The target is a ferritin/DPS domain-containing protein from Eubacteriales, or possibly a single domain of it.

Target sequence: MNRIQYSILANPDSFPVIHSNWYPPVAVAKKNLQYAEILTPDLASAASEMTTVHQYLYQSWTLSNDYRTIRRVIQRIAVVEQHHFTIIGQLIALLGGRPECRSLEPGSYWCGNMVDYDCDLRTLLSKNAESEQFAAQAYAAQAKEINDPHVSKMLARLSLDEKLHHKIFSDFLSQIPEQPIC

Starting minibinder sequence: NSSHEELIEKATQRASELAIAMVKAKSGGKEDATVTLEIDISSSESKTTITVKAKYKKTGIINVEIEIPN

Predicted complex (target, then binder):
């Protein structure tokens, strides 16, 4: 029953924001446009790496110095999400797709209003935790359905980072006093 | 005015896109005009579960399940 909690009082550089397993090589077994299509919403849909990168950067720019540990950890996580964004774009291209900043719906290109700009600390931590849990589940589901072993291994590995980020945000949220609603 | 309801809506849309993409991949890239979606959203005390079943013809079935804490 021993559990490690990510403390808002700790040195923000003293704990990992990347899972300890190495990333596998960015590779594909062969081109597959259907697999490229599966990955396309991961790149730049509303619930995507592009949205997450910009959301976390915005939070890292705007959080008060009173929350410097949380702000710094969010900044470090944003760098991980930028790496995820790069990997997904590379995989789409290797699979023969076009890694455009869009969802699958025609005309559904990414725009800045997809980012959540909430600045209330409890709200942003809760939303970040929920989004990370969704991302972890989505990557795990994709890994099970894709038969390309390189793509599948990479997606499973990305899921591990998202699970870690979910835990970090959940632990932070548990340490922030509740505020009156509305 | 509920941010949780917006998260559920976004998650449902993303789960639907995922299910369609995966059933197409499993079935060899057929048009989505022949994909049927069944969406179930159920809530318990602790979580909301979004289940999307995508069916393509008789042989292509994908079930995507997403859980969101309440």
């Amino acid at each position: 029953m021993n559990r490690i909690q990510y403390s808002i009082l700790a040195n923000p550089d003293s704990f990992p924001v990347i899972h300890s397993n190495w990333y596998p090589p960015v590779a594909v077994a062969k081109k597959n446009l259907q697999y490229a299509e599966i990955l396309t919403p991961d790149l730049a849909s509303a619930a995507s790496e592009m949205t997450t990168v910009h959301q976390y950067l915005y939070q890292s720019w705007t959080l008060s110095n009173d929350y410097r540990t949380i702000r710094r950890v969010i900044q470090r996580i944003a760098v991980v999400e930028q790496h995820h964004f790069t990997i997904i774009g590379q995989l789409i291209a290797l699979l023969g797709g076009r890694p455009e900043c869009r969802s699958l719906e025609p005309g559904s290109y990414w725009c800045g209003n997809m980012v959540d700009y909430d600045c209330d600390l409890r709200t942003l931590l809760s939303k970040n935790a929920e989004s990370e849990q969704f991302a972890a589940q989505a990557y795990a589901a994709q890994a099970k359905e894709i038969n390309d072993p390189h793509v599948s291994k990479m997606l499973a590995r990305l899921s591990l980072d998202e699970k870690l980020h979910h835990k970090i945000f959940s632990d932070f949220l548990s340490q922030i006093p509740e505020q009156p609603i509305c | 005015n509920s941010s949780h309801e917006e998260l559920i809506e976004k998650a449902t849309q993303r789960a639907s896109e995922l299910a369609i993409a995966m059933v197409k991949a499993k079935s060899g890239g057929k048009e989505d005009a022949t994909v049927t979606l069944e969406i179930d959203i159920s809530s318990s005390e602790s979580k909301t579960t979004i289940t999307v079943k995508a069916k393509y013809k008789k042989t292509g079935i994908i079930n995507v399940e997403i859980e969101i804490p309440n």

However plausible, the structures and binding effects described here are predictions, not measurements.

## Mutant 1: A21M

The first mutation, A21M, lies in the binder's helix. The starting design has no reliable placement on the target, so A21 has no assignable partners. Predicted binding is diminished. The mutant is no easier to place, leaving the cause unclear, and the start remains the parent sequence.

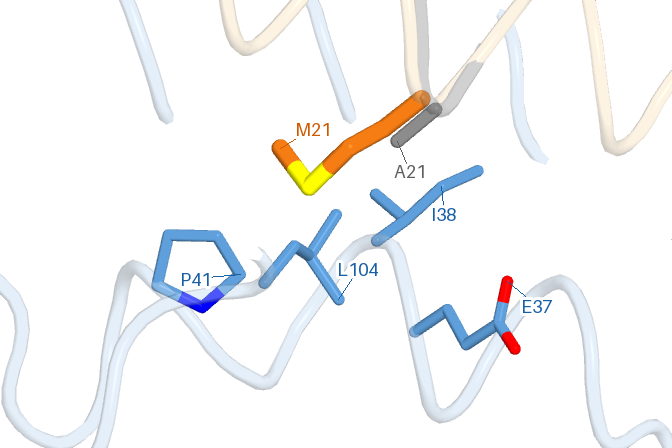
A21M near target E37, I38, P41 and L104, with the old side chain gray, the new one orange and target residues blue. Throughout, dashed lines are the polar contacts of just the one model drawn; some don't hold up in repeat predictions, and the text doesn't count them.

## Mutant 2: E65S and I66R

E65S and I66R alter the binder's third strand, where neither old residue has known contacts. With both in place, the binder is expected to bind worse. Its position stays uncertain, and neither mutation can be singled out.

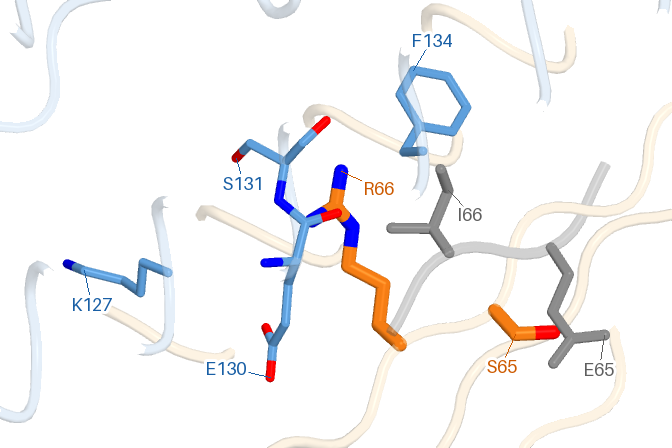
E65S and I66R near target K127, E130, S131 and F134, with the parent overlaid on the mutant's pose.

## Mutant 3: E67H

E67H replaces an acid on the same strand, again without established partners. The modelled binder is neither appreciably tighter nor looser than the parent sequence. No dependable interface emerges, and the mutation is dropped.

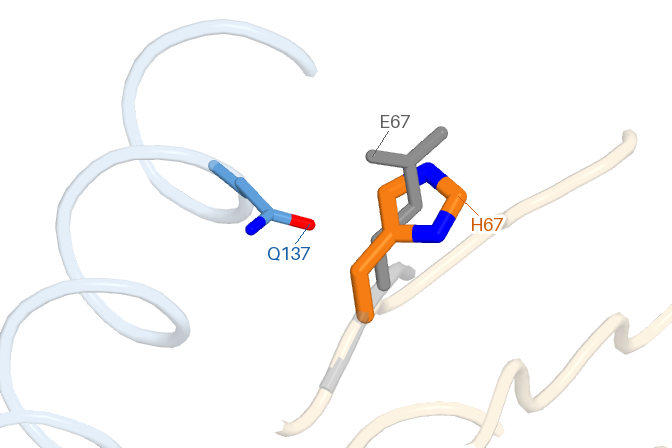
E67H near target Q137.

## Mutant 4: M22R

M22R puts a positive charge on the helix, at a methionine whose contacts are undefined. This mutant's predicted hold on the target is weaker. With the docking still unresolved, there is no structural explanation.

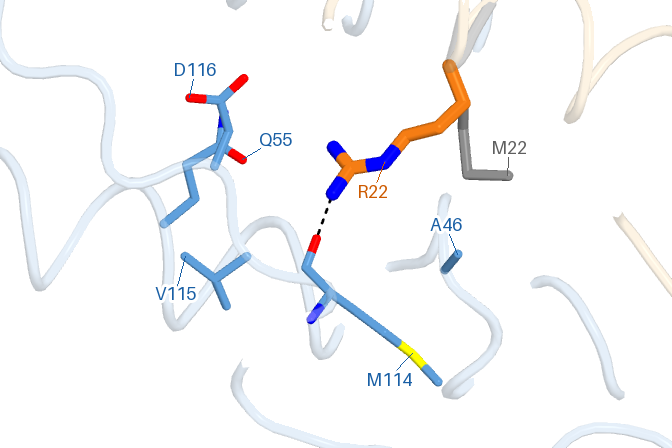
M22R near target A46, M114, V115 and D116, with the parent overlaid on the mutant's pose.

## Mutant 5: A11L

A11L enlarges a helix alanine that likewise has no assignable contacts. Predicted binding is greatly enhanced. The binder now takes a well-defined position, with L11 against target F134. Leucine probably reaches far enough to cover the aromatic ring and provide a hydrophobic anchor. This becomes the parent sequence.

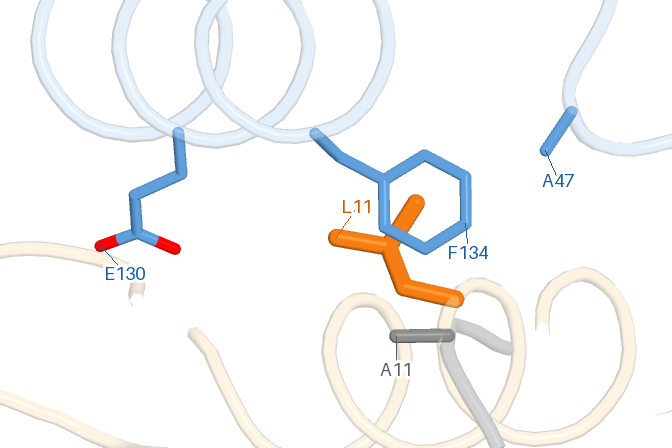
A11L near target A47, E130 and F134.

## Mutant 6: A15Y

One helical turn along, A15 also rests against target F134. With A15Y in place, the binder is expected to bind far worse. Tyrosine still meets F134, but binder E67 loses its backbone hydrogen bond to target Q137, and binder I62 leaves target E145. The ring may crowd a space suited to alanine, and a new salt bridge from binder K26 to E145 does not compensate.

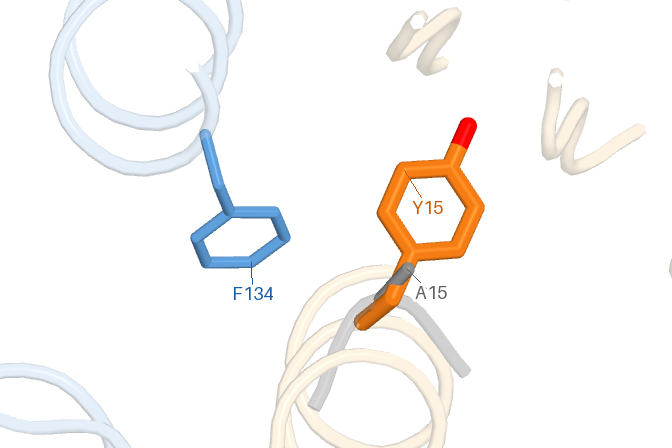
A15Y beside target F134.

## Mutant 7: L7M

L7M changes a helix leucine lying against target K127 and E130. It is predicted to make the binder much looser than the parent sequence. Methionine keeps both neighbors, but contacts shift elsewhere: binder H4 loses its hydrogen bond to E130, and binder L18 leaves target A138. Branched leucine may seat the helix better than flexible methionine, though the local contacts do not explain so large a drop.

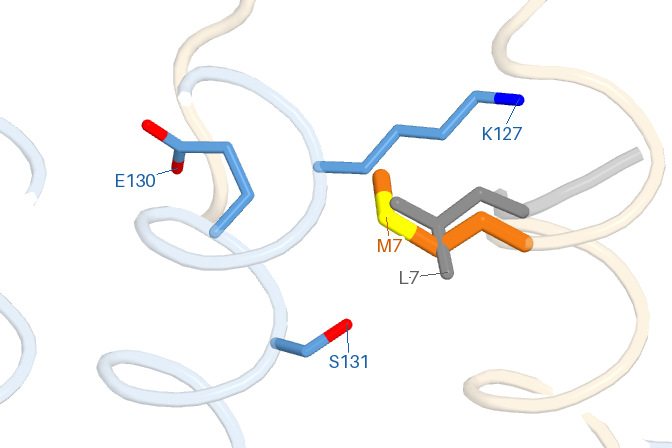
L7M near target K127, E130 and S131.

## Mutant 8: R14L

Helix residue R14 forms a salt bridge with target D42 and lies along target P41, A47 and F134. In the R14L mutant, the computed hold is far weaker. The binder no longer docks convincingly. Arginine seems to do two jobs, offering a nonpolar stem and a charged tip, and leucine cannot pair with the acid.

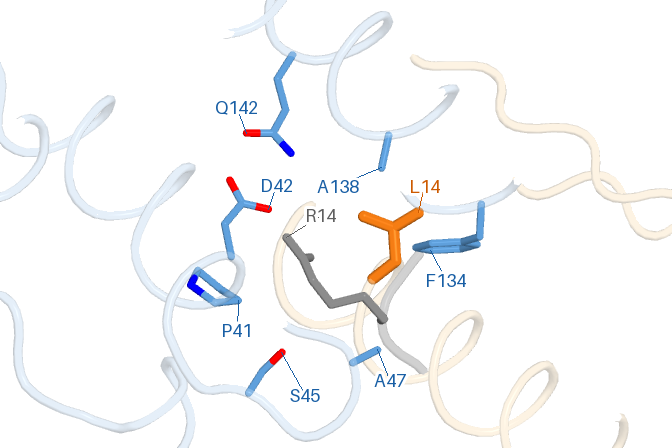
R14L near target P41, D42, A47 and F134, with the mutant overlaid on the parent's pose.

## Mutant 9: A21D and A25W

A21D and A25W replace two helix alanines. Both touch target I38, and A25 also meets target Q34 and Y35. Predicted binding is greatly diminished, and the placement becomes uncertain. A charge against isoleucine or a bulky ring in a close fit could be responsible, but the two are not separated here.

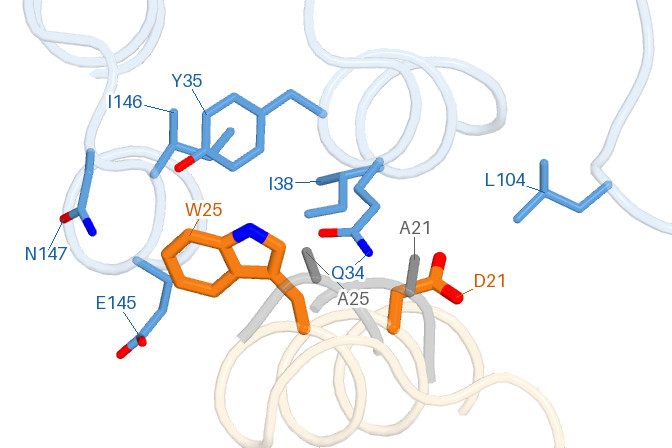
A21D and A25W near target Q34, Y35, I38 and L104.

## Mutant 10: K26R

K26, late in the helix, touches target E145 without forming a salt bridge. With K26R in place, the binder is expected to bind better. R26 makes that bridge, although binder I62 loses contact with E145. Arginine's longer reach and broad charged group probably suit the carboxylate. K26R joins A11L in the parent sequence.

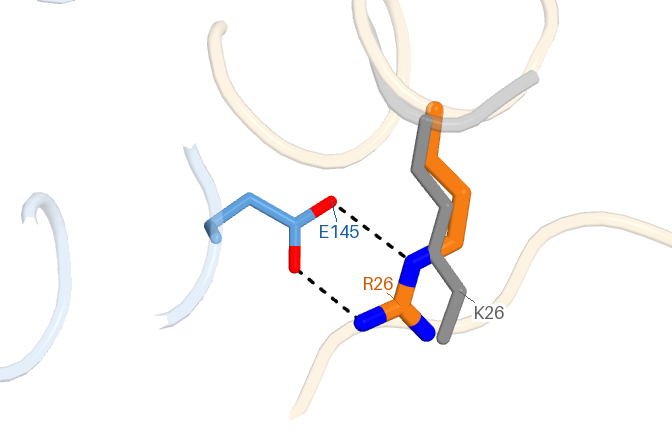
K26R beside target E145.

## Mutant 11: L18H

L18H changes a mid-helix leucine that sits against target A138 and Q142. The modelled binder is much looser than the parent sequence. Histidine has the same partners, so the contacts alone do not explain the loss. Burying a polar ring in place of leucine may be costly.

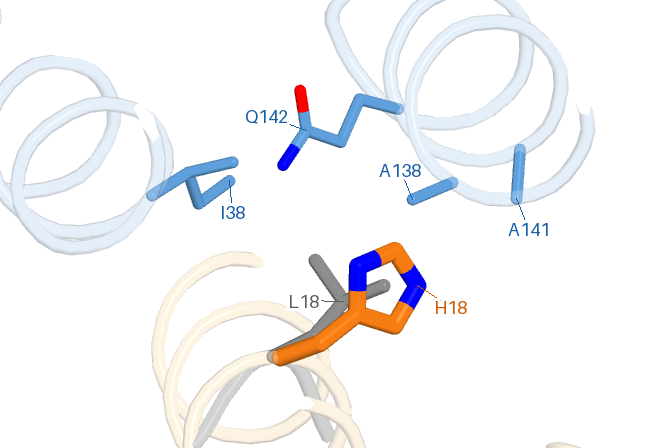
L18H near target I38, A138, A141 and Q142.

## Mutant 12: A25E

A25E adds an acid where alanine nestles against target Q34, Y35 and I38. The mutant's predicted hold is far weaker. Glutamate keeps those neighbors and also reaches target E145. Repulsion between the acids, perhaps with crowding, is the likely cost.

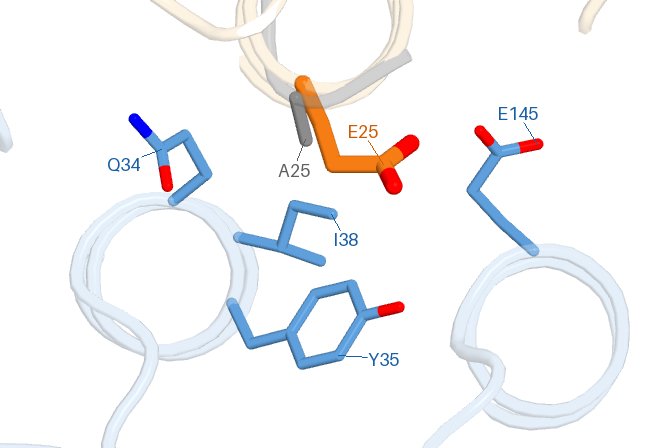
A25E near target Q34, Y35, I38 and E145.

## Mutant 13: E17P

Helix residue E17 touches target P41 and hydrogen-bonds to target S103. E17P greatly diminishes predicted binding. Proline contacts target P41 and L104 but gives up the hydrogen bond, while binder H4 loses target S126 and K127, and binder L18 loses target A138. Lacking a backbone NH, proline probably distorts the helix, which could explain these distant losses.

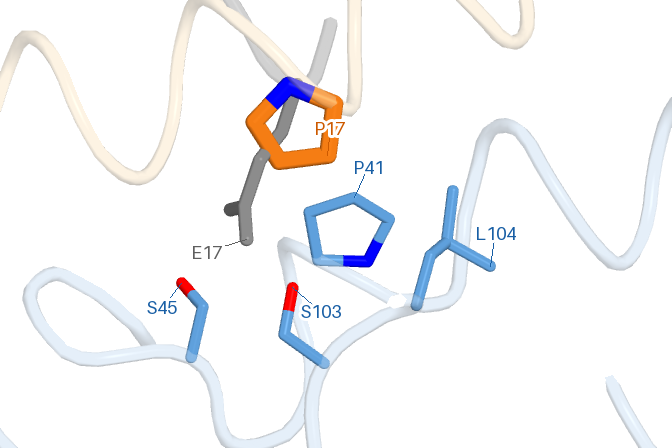
E17P near target P41, S45, S103 and L104.

## Mutant 14: H4R and S44L

H4, early in the helix, hydrogen-bonds to target S126 and E130 and touches target K127. Loop residue S44 has no lasting partner. With H4R and S44L in place, the binder is expected to bind better. R4 forms a salt bridge with E130, and L44 settles against target L173 and S174.

The binder also shifts: its E17 gains a hydrogen bond to the backbone of target L104, while its A25 leaves target I38. The charge pair and the hydrophobic contact could each help, so neither mutation takes sole credit. Both enter the parent sequence.

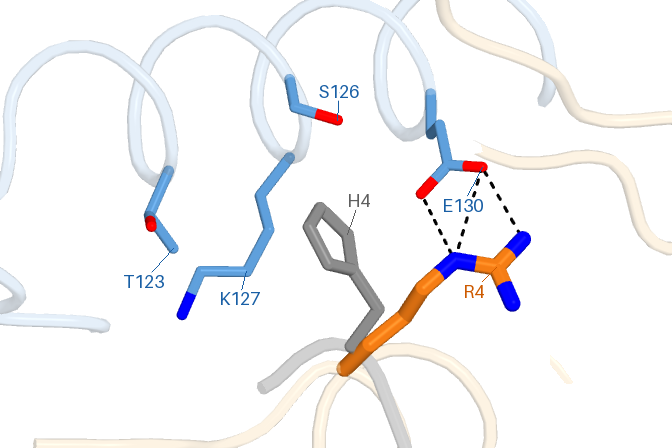
H4R near target T123, S126, K127 and E130.

## Mutant 15: A25E

A25E is applied to the shifted parent sequence, where A25 touches only target Y35. It is predicted to make the binder much looser. Glutamate again contacts target Q34, Y35, I38 and E145, and binder K24 loses its backbone hydrogen bond to Q34 and its salt bridge with target E37. The repeated result supports the inference that an acid fits poorly beside E145.

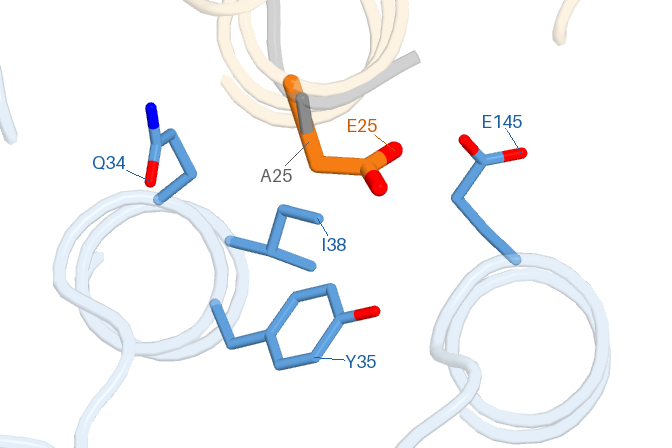
A25E near target Q34, Y35, I38 and E145.

## Mutant 16: G28T and S42N

Binder G28, in a loop, only grazes target Q34. Binder S42, on the first strand, hydrogen-bonds to target Q133 through backbone and side chain. In the G28T and S42N mutant, the computed hold is far weaker, and no reliable placement remains. Threonine may restrict the loop, or asparagine may upset the hydrogen bonds, but their effects cannot be separated.

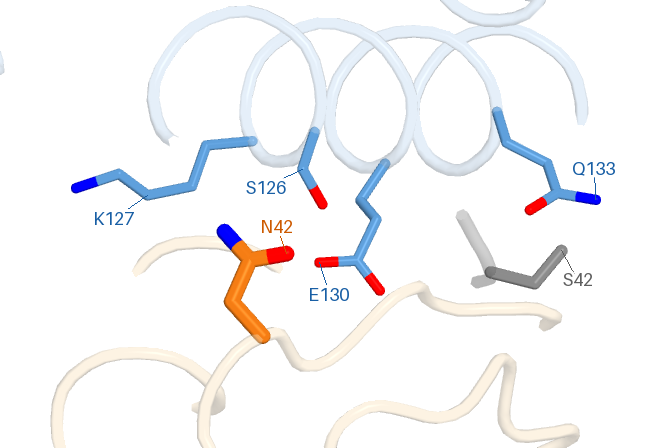
S42N near target S126, K127, E130 and Q133, with the mutant overlaid on the parent's pose.

## What the predictions favor

The best design is mutant 14, which carries H4R, A11L, K26R and S44L. Its modelled interface is well defined, and its predicted binding is far better than the start's.

Final sequence: NSSREELIEKLTQRASELAIAMVKARSGGKEDATVTLEIDISSLESKTTITVKAKYKKTGIINVEIEIPN

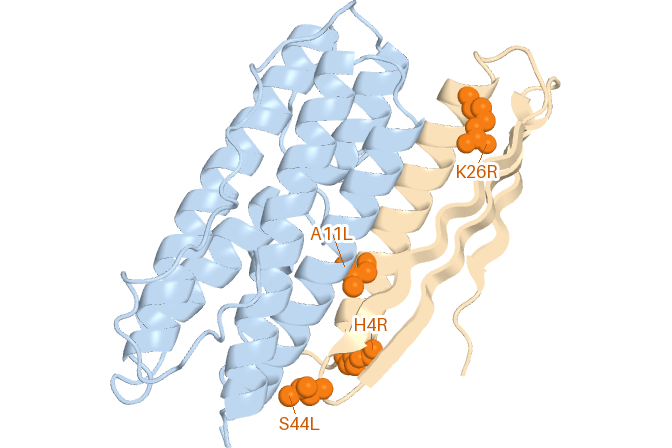
The final complex, with the target pale blue, the binder pale orange and side chains that differ from the start as orange spheres.

The predictions favor a hydrophobic center on target F134, covered by binder L11, A15, I39 and I41, with leucines kept at binder positions 7 and 18. Around it, they favor arginines facing target acids: R14 with D42, R26 with E145 and R4 with E130. The case for R4 is shared with binder L44, which covers target L173.

Polar contacts complete the modelled interface. Binder E17 hydrogen-bonds to target S103 and L104, and binder K24 pairs with target E37. On the first strand, binder D40 and S42 hydrogen-bond to target Q137 and Q133, respectively.

Binder positions 15, 21 and 25 appear best left as alanine. The predictions argue against bulk at 15, an acid at 25, histidine at 18, methionine at 7, proline in mid-helix and removing the charge at 14.